Interviewer: The target is a DUF458 domain-containing protein from Bacteria candidate phyla.

Target sequence: MTPKIDPQNQISATEMEYFNSPTLGRISFENLVQEIVRYIGEDPKQQYQVVVGTDSPGTAMADFVTAIVVRKIGHGGRYWWHRSEPKKFYQRFTRERIYLEVSRSINVALLLTERLKKHLEISQIVKKEGEVSVSYHLSIAFEVHVDLGENGATKDMIKEVLGMVRGYGFDAKTKPESYGASAIADRHT

Starting minibinder: MKYKKKEYIIKEKKKNKNGDEYEARIKAYTSENGESLILGFLTIYKPGRLYLFLDVHRTKRKLKEKEVEKIVKKIAKKWKKEVKKILKE

Predicted complex (target, then binder):
Amino acid sequence: MTPKIDPQNQISATEMEYFNSPTLGRISFENLVQEIVRYIGEDPKQQYQVVVGTDSPGTAMADFVTAIVVRKIGHGGRYWWHRSEPKKFYQRFTRERIYLEVSRSINVALLLTERLKKHLEISQIVKKEGEVSVSYHLSIAFEVHVDLGENGATKDMIKEVLGMVRGYGFDAKTKPESYGASAIADRHT
Amino acid sequence: MKYKKKEYIIKEKKKNKNGDEYEARIKAYTSENGESLILGFLTIYKPGRLYLFLDVHRTKRKLKEKEVEKIVKKIAKKWKKEVKKILKE
């Protein structure tokens, strides 16, 4: 199945112009990609996981917080988040809110994948190496975390949302115990 | 450091009838200082699985064509295993 984004739920290029860094403050999405490339480049022989998740408050006027987490498996990680402009919900339904959250995460994950490929290649071409030869194999797995909440999600809705995420080519996790992007997004709402 | 020459040694993109896709490319470069760089990208799209693999081989000398071919074949053999494993072919 070829990945595509629902046009109703696309995040505009303007909304994606900045992310918040715990250490650098507000940075551009381009700079965020470069920070990820730098982080991976410090230890490129490790396995990495990129996780994207989005959360929002349950109010009629809600902003969405999307978090990106890059984990070095077995070690630690880095994270960034973006807060959208508030959006008005005339429908008081967790279903539509959940679909918007999931779609935002998918959109960010797809764009991030594209930009990481480009910047990883550039980083290798311009990289200054030491005096010895280098050979390595870098592996990055991409995932979307979905907070379906115990209050609003039905069994059928859970299956549908997980199927949607997987249809876009991402591994999907519901609210787990991990330090996932949904937990970080919730903290900043 | 600047790399002057690049060429595609492998470039392919495939989609099967189940909608699984992968994209594979390997490029070889030489620098002005006589260094060699081989970059391989493999991206796999499958329902529920998106992986990006990057293989890097960098040497402090210009590799002969046969040496480049050997490295490329080694990378491609590894990738054939990864694709088969992930796609369960």

Designer: All structures and binding effects here are computed predictions, not laboratory measurements.

Interviewer: If Arg49 to Lys and Asp55 to Glu go into the binder, is the complex more or less stable?

Designer: Less stable, the predictions say, so the starting design stays. Both sit in the binder's fourth strand. Position 49 only grazes the target either way. Asp55 hydrogen-bonds to the target's His137, while the longer Glu merely rests against it, and the binder's Lys78 bonds to His137 instead. Aspartate's shorter reach may fit better, though neither edit is isolated.

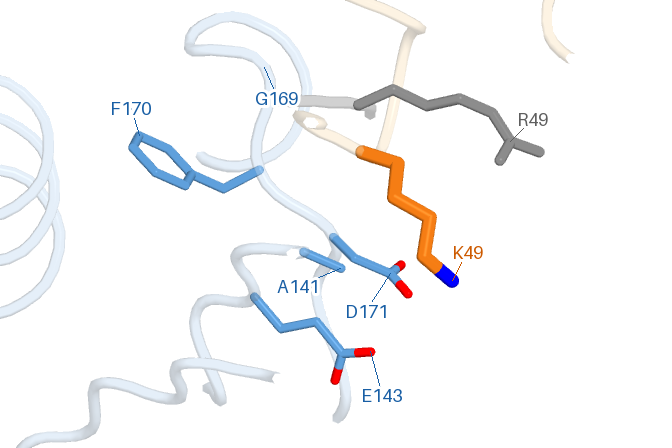
Arg49 to Lys near the target's Gly169 and Asp171, with the old side chain gray, the new orange and target residues blue. Each close-up shows one of several predicted models, with close polar atoms joined by dashes; a bond that most other predictions lack is treated as absent in the text.

Interviewer: Imagine a mutant with Leu54 to Glu and Thr59 to Ser. How does its affinity compare?

Designer: Predicted affinity is far lower, with no reliable bound arrangement. In the fourth strand, Thr59 only brushes the target's Ser133, but Leu54 lies against its Leu138 and pairs backbones with it. Burying a charge beside that leucine is probably costly.

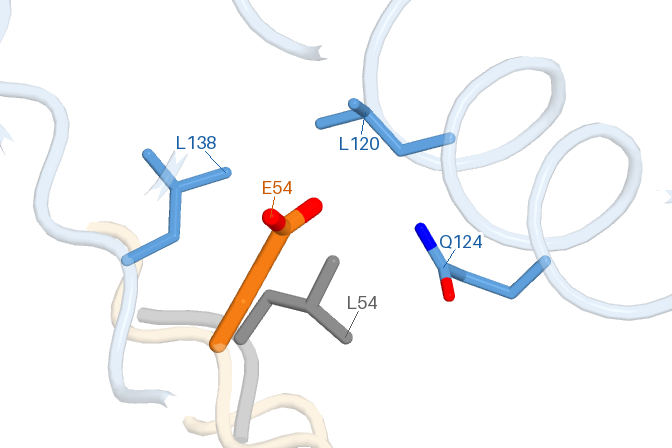
Leu54 to Glu, overlaid on the earlier pose, with the target's Leu120, Gln124 and Leu138.

Interviewer: Is a mutant with Phe41 to Thr and Thr43 to Glu going to bind worse?

Designer: Yes, far worse in the prediction, which cannot place it confidently. From the binder's third strand, Phe41 covers Lys117, Leu120 and Glu121 on a target helix, and Thr43 hydrogen-bonds to Lys117. Glutamate could in principle pair with that lysine, but a small threonine probably cannot replace the ring's broad surface.

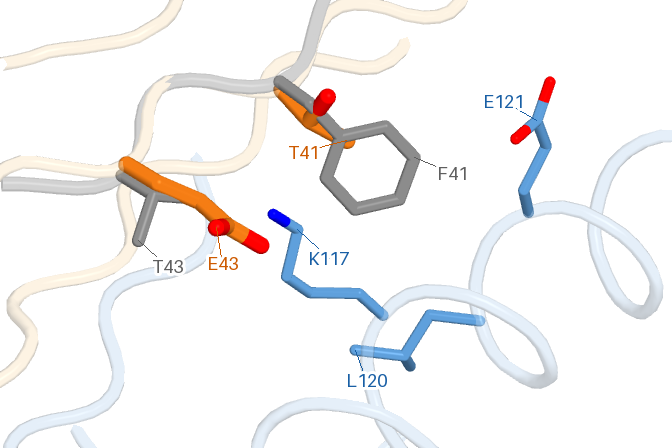
Phe41 to Thr and Thr43 to Glu, overlaid on the earlier pose, with the target's Lys117, Leu120 and Glu121.

Interviewer: Would Arg25 to Lys with Val56 to Thr tighten or loosen the grip?

Designer: Loosen it, as modelled. Arg25, in the second strand, forms a salt bridge with the target's Glu121, whereas lysine finds no steady partner. In the fourth strand, Thr56 keeps valine's backbone pairing with the target's Tyr136 and adds a bond to Ser135, but stops packing against Tyr136. The binder's Lys60 also loses its packing. New hydrogen bonds nearby apparently don't compensate.

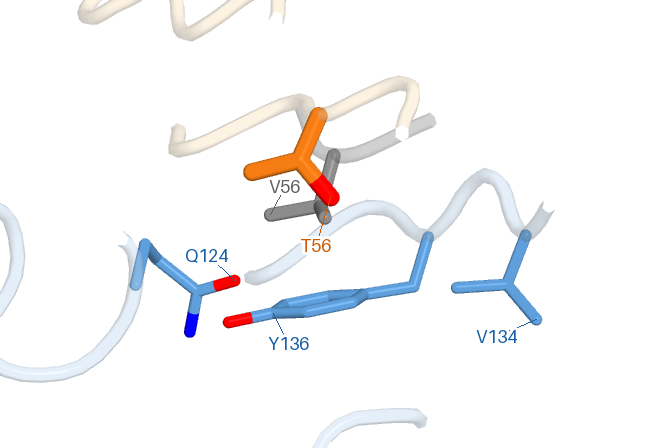
Val56 to Thr with the target's Gln124, Val134 and Tyr136.

Interviewer: Do Gly19 to Arg, Pro47 to Trp and Leu52 to Tyr reduce affinity?

Designer: Yes, predicted affinity falls sharply, and the binder's placement becomes uncertain. Gly19 and Pro47 are loop residues with little or no target contact. Leu52, in the fourth strand, nestles against the target's Lys117, Ile140 and Phe142. Tyrosine may be too bulky and polar there, though the loop edits could also disturb the fold.

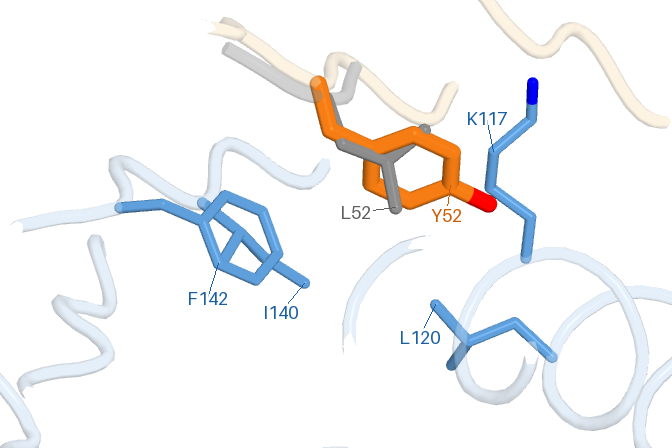
Leu52 to Tyr, overlaid on the earlier pose, with the target's Lys117, Ile140 and Phe142.

Interviewer: With Asn18 to Asp, Leu50 to Arg and Tyr51 to Met, is the complex more or less stable?

Designer: Far less stable by prediction, with no convincing docking. Asn18 is in a loop without steady target contact. In the fourth strand, Leu50 touches the target's Thr113, Phe142 and Phe170, and Tyr51 lies on its Ala141. Losing that ring may matter, but the edits can't be separated.

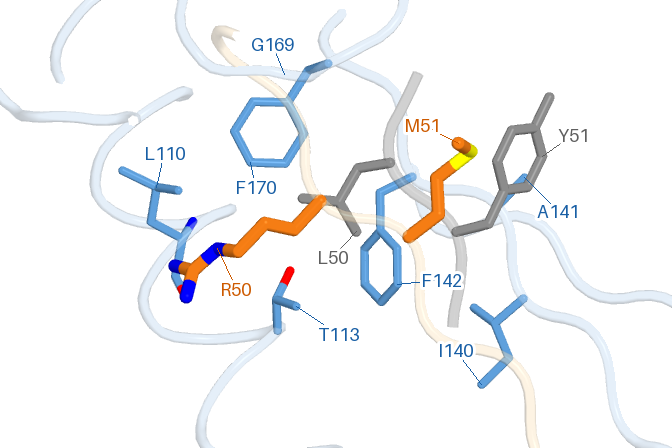
Leu50 to Arg and Tyr51 to Met, overlaid on the earlier pose, with the target's Thr113, Ala141, Phe142 and Phe170.

Interviewer: Picture Phe41 to Thr, Arg49 to Lys and Leu54 to Gln together. How does affinity compare?

Designer: It is expected to be far lower, and no dependable complex emerges. The ring over the target's helix goes again, and a polar amide replaces the leucine beside its Leu138. Glutamine is neutral, so lost hydrophobic contact is a plausible thread linking these mutants.

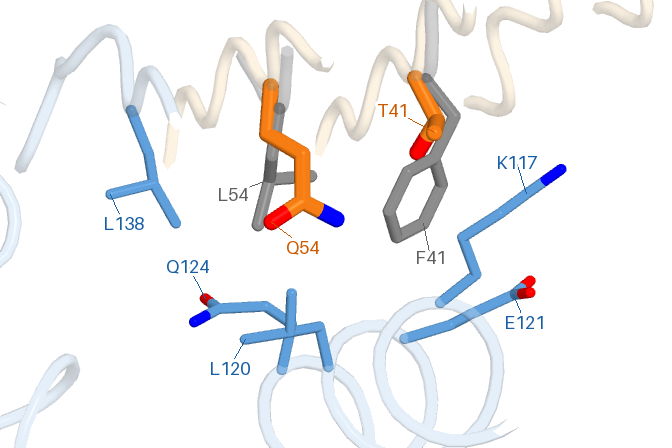
Leu54 to Gln and Phe41 to Thr, overlaid on the earlier pose, with the target's Lys117, Leu120 and Leu138.

Interviewer: Will Leu39 to Ala with Phe53 to Trp bind worse?

Designer: Yes, far worse as computed, without a trustworthy pose. Leu39, in the third strand, leans on the target's Glu121 and Gln124, which alanine probably can't reach. Phe53, in the fourth, lies over its His137 and Ser139, where tryptophan may be too large.

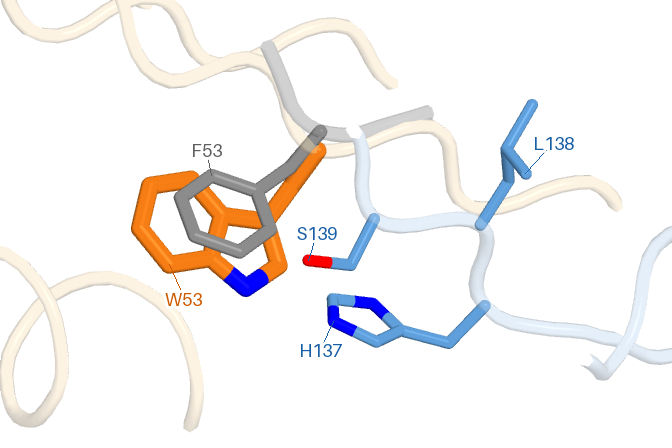
Phe53 to Trp, overlaid on the earlier pose, with the target's His137, Leu138 and Ser139.

Interviewer: Would Phe41 to His and Asp55 to Trp tighten or loosen the grip?

Designer: Loosen it greatly, in a prediction that leaves the binding mode unresolved. Histidine offers the target's helix a smaller, more polar ring, and tryptophan removes the carboxylate that bonds to its His137. Either could be responsible.

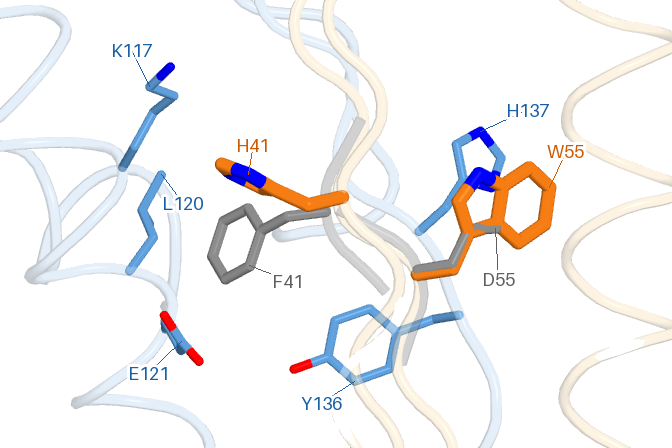
Phe41 to His and Asp55 to Trp with the target's Lys117, Leu120, Glu121 and His137.

Interviewer: Do Asp20 to Arg, Leu52 to Ser and Val56 to Pro reduce affinity?

Designer: Yes, computed affinity drops steeply, with no clear docking, so the starting design still leads. Asp20 is a loop residue without steady contact. Serine gives up leucine's hydrophobic bulk against the target's Ile140 and Phe142. Proline lacks a backbone amide hydrogen, so it likely disrupts strand pairing with the target's Tyr136.

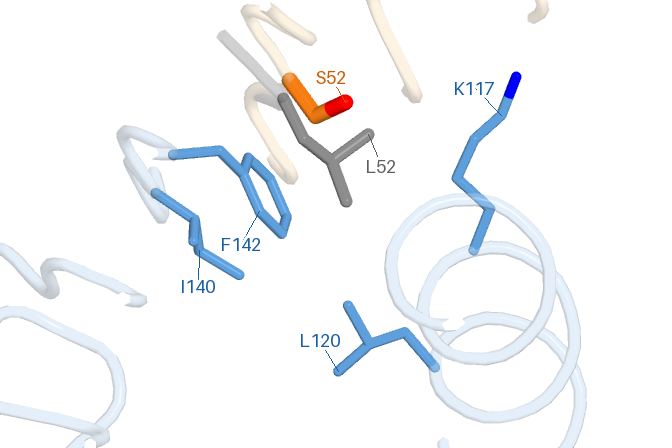
Leu52 to Ser, overlaid on the earlier pose, with the target's Lys117, Ile140 and Phe142.

Interviewer: If Leu50 to Arg and Leu54 to Met go in, is the complex more or less stable?

Designer: Predicted to be far more stable, and this becomes the best design so far. Arg50 keeps leucine's packing and backbone pairing, and adds a hydrogen bond to the backbone of the target's Tyr168. Met54 retains Leu138 and also reaches the target's Leu120, Gln124 and Tyr136. The binder's Lys60 gives up a bond to Gly130.

Methionine, flexible and hydrophobic, seems to fill the space between the target's helix and strand, where glutamate and glutamine would bury polar groups. The edits share the credit, but Arg50 alone evidently doesn't explain the earlier setback that included it.

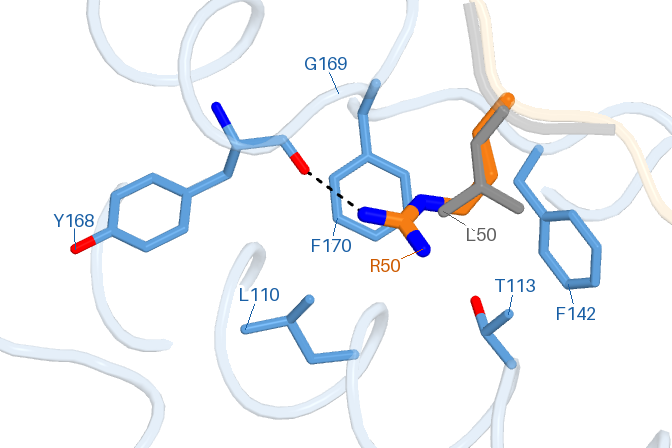
Leu50 to Arg with the target's Thr113, Phe142, Tyr168 and Phe170.

Interviewer: Imagine that design with Arg49 to Lys and Phe53 to Tyr. How does affinity compare?

Designer: Far lower, as predicted, and the pose is uncertain, so neither edit is kept. Arg49 now pairs backbones with the target's Gly169, and Phe53 still covers its His137 and Ser139. Both edits are conservative, and these contacts don't explain so large a drop.

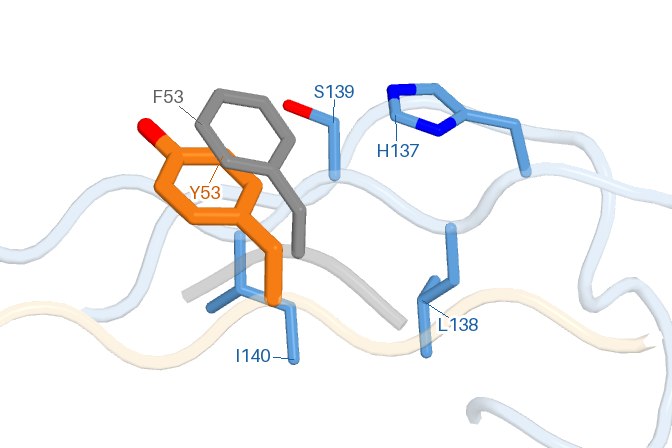
Phe53 to Tyr, overlaid on the earlier pose, with the target's His137 and Ser139.

Interviewer: Is a mutant with Tyr3 to Trp, Tyr45 to Val and Phe53 to Tyr going to bind worse?

Designer: No, it is predicted to bind better, and all three edits join the best design so far. Near the binder's N-terminus, Trp3 loses tyrosine's contact with the target's Ile125. In the third strand, Val45 just grazes Gly169, where tyrosine had no steady contact, and nearby Thr43 gains packing against Lys117. Tyr53 lies on His137 and Ser139 as phenylalanine did.

The contacts don't single out a cause. Since Tyr53 is tolerated here, Lys49 looks the likelier problem in the previous mutant.

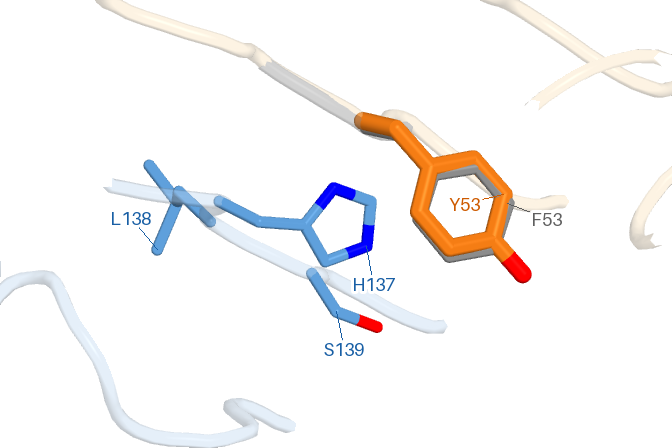
Phe53 to Tyr with the target's His137, Leu138 and Ser139.

Interviewer: Would Arg50 to Leu and Arg58 to Lys tighten or loosen the grip?

Designer: Loosen it considerably, the modelling says, so both arginines stay. Leu50 retains only packing against the target's Phe142. At the strand's other end, Arg58 hydrogen-bonds to the target's Gln124, forms a salt bridge with Glu129 and pairs backbones with Val134, while lysine only skims that area. The binder's Leu39, Thr43 and Gly48 lose contacts too. Leucine held position 50 in the starting design, so I suspect the loss of Arg58's branched bonding group.

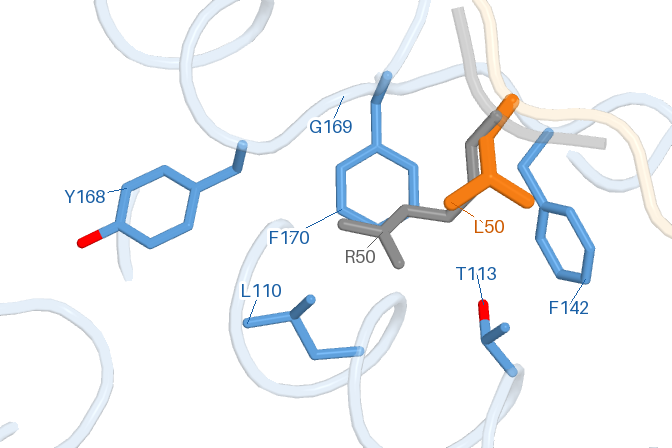
Arg50 to Leu with the target's Thr113, Phe142, Tyr168 and Phe170.

Interviewer: Do Glu35 to Phe, Gly48 to Val and Arg49 to Thr reduce affinity?

Designer: Yes, predicted affinity falls a long way, with no settled pose. Glu35, in the third strand, sits near the target's Glu129, so removing that like charge might seem helpful. But the loop residue Gly48 makes backbone bonds to the target's Arg166 and Asp171, and Arg49 now forms a salt bridge with Asp171. Valine may crowd that loop, and threonine cannot keep the bridge.

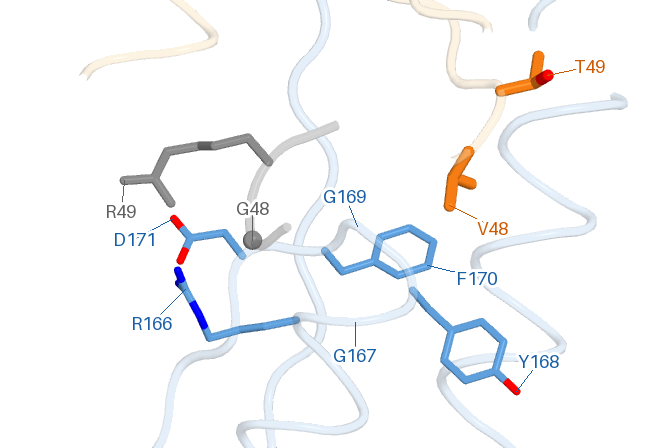
Gly48 to Val and Arg49 to Thr, overlaid on the earlier pose, with the target's Arg166, Gly169 and Asp171.

Interviewer: With Phe41 to Ile, Gly48 to Ala and Tyr51 to Leu, is the complex more or less stable?

Designer: Far less stable in the prediction, again without a reliable arrangement. The rings against the target's helix and its Ala141 give way to smaller aliphatic groups, and Gly48 gains a methyl. Hydrophobicity alone may not suffice, though the glycine edit could also account for this.

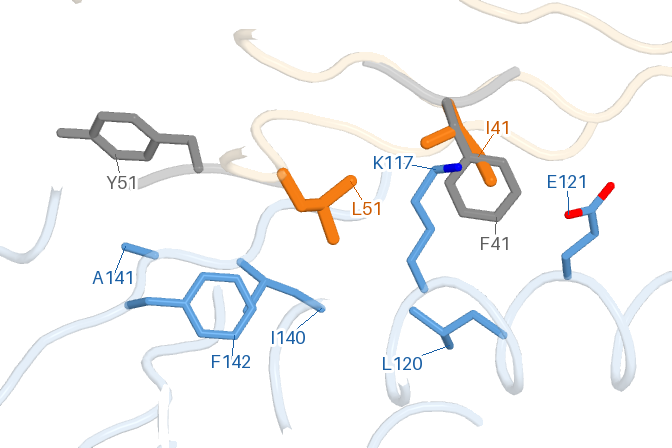
Phe41 to Ile and Tyr51 to Leu, overlaid on the earlier pose, with the target's Lys117, Leu120 and Ala141.

Interviewer: Which design is best overall?

Designer: The one carrying Tyr3 to Trp, Tyr45 to Val, Leu50 to Arg, Phe53 to Tyr and Leu54 to Met. It is predicted to bind far better than the start, with a confidently modelled interface.

Final sequence: MKWKKKEYIIKEKKKNKNGDEYEARIKAYTSENGESLILGFLTIVKPGRRYLYMDVHRTKRKLKEKEVEKIVKKIAKKWKKEVKKILKE

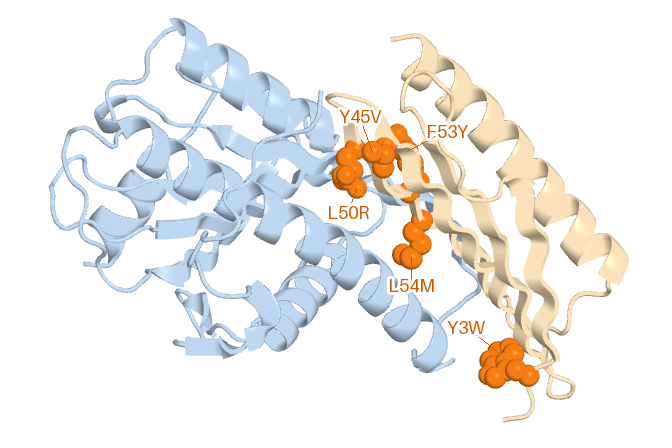
The final complex, with the target pale blue, the binder pale orange and side chains that differ from the start as orange spheres.

Interviewer: What does this target want from a binder?

Designer: The predictions favor a strand pairing with the target's backbone from Val134 to Phe142, while neighboring strands cover its helix. On the binder, they favor hydrophobic Leu52, Met54 and Val56, Leu39 and aromatic Phe41 against the helix, and rings at 51 and 53. Around these, they favor Asp55 for the target's His137, flexible Gly48, and arginines at 49, 50 and 58 reaching Asp171, Tyr168 and Glu129.

They disfavor polar residues at 52 and 54, proline in the pairing strand, smaller side chains at 39 and 41, and treating lysine as interchangeable with arginine. Because every mutant combines edits, each preference remains an inference.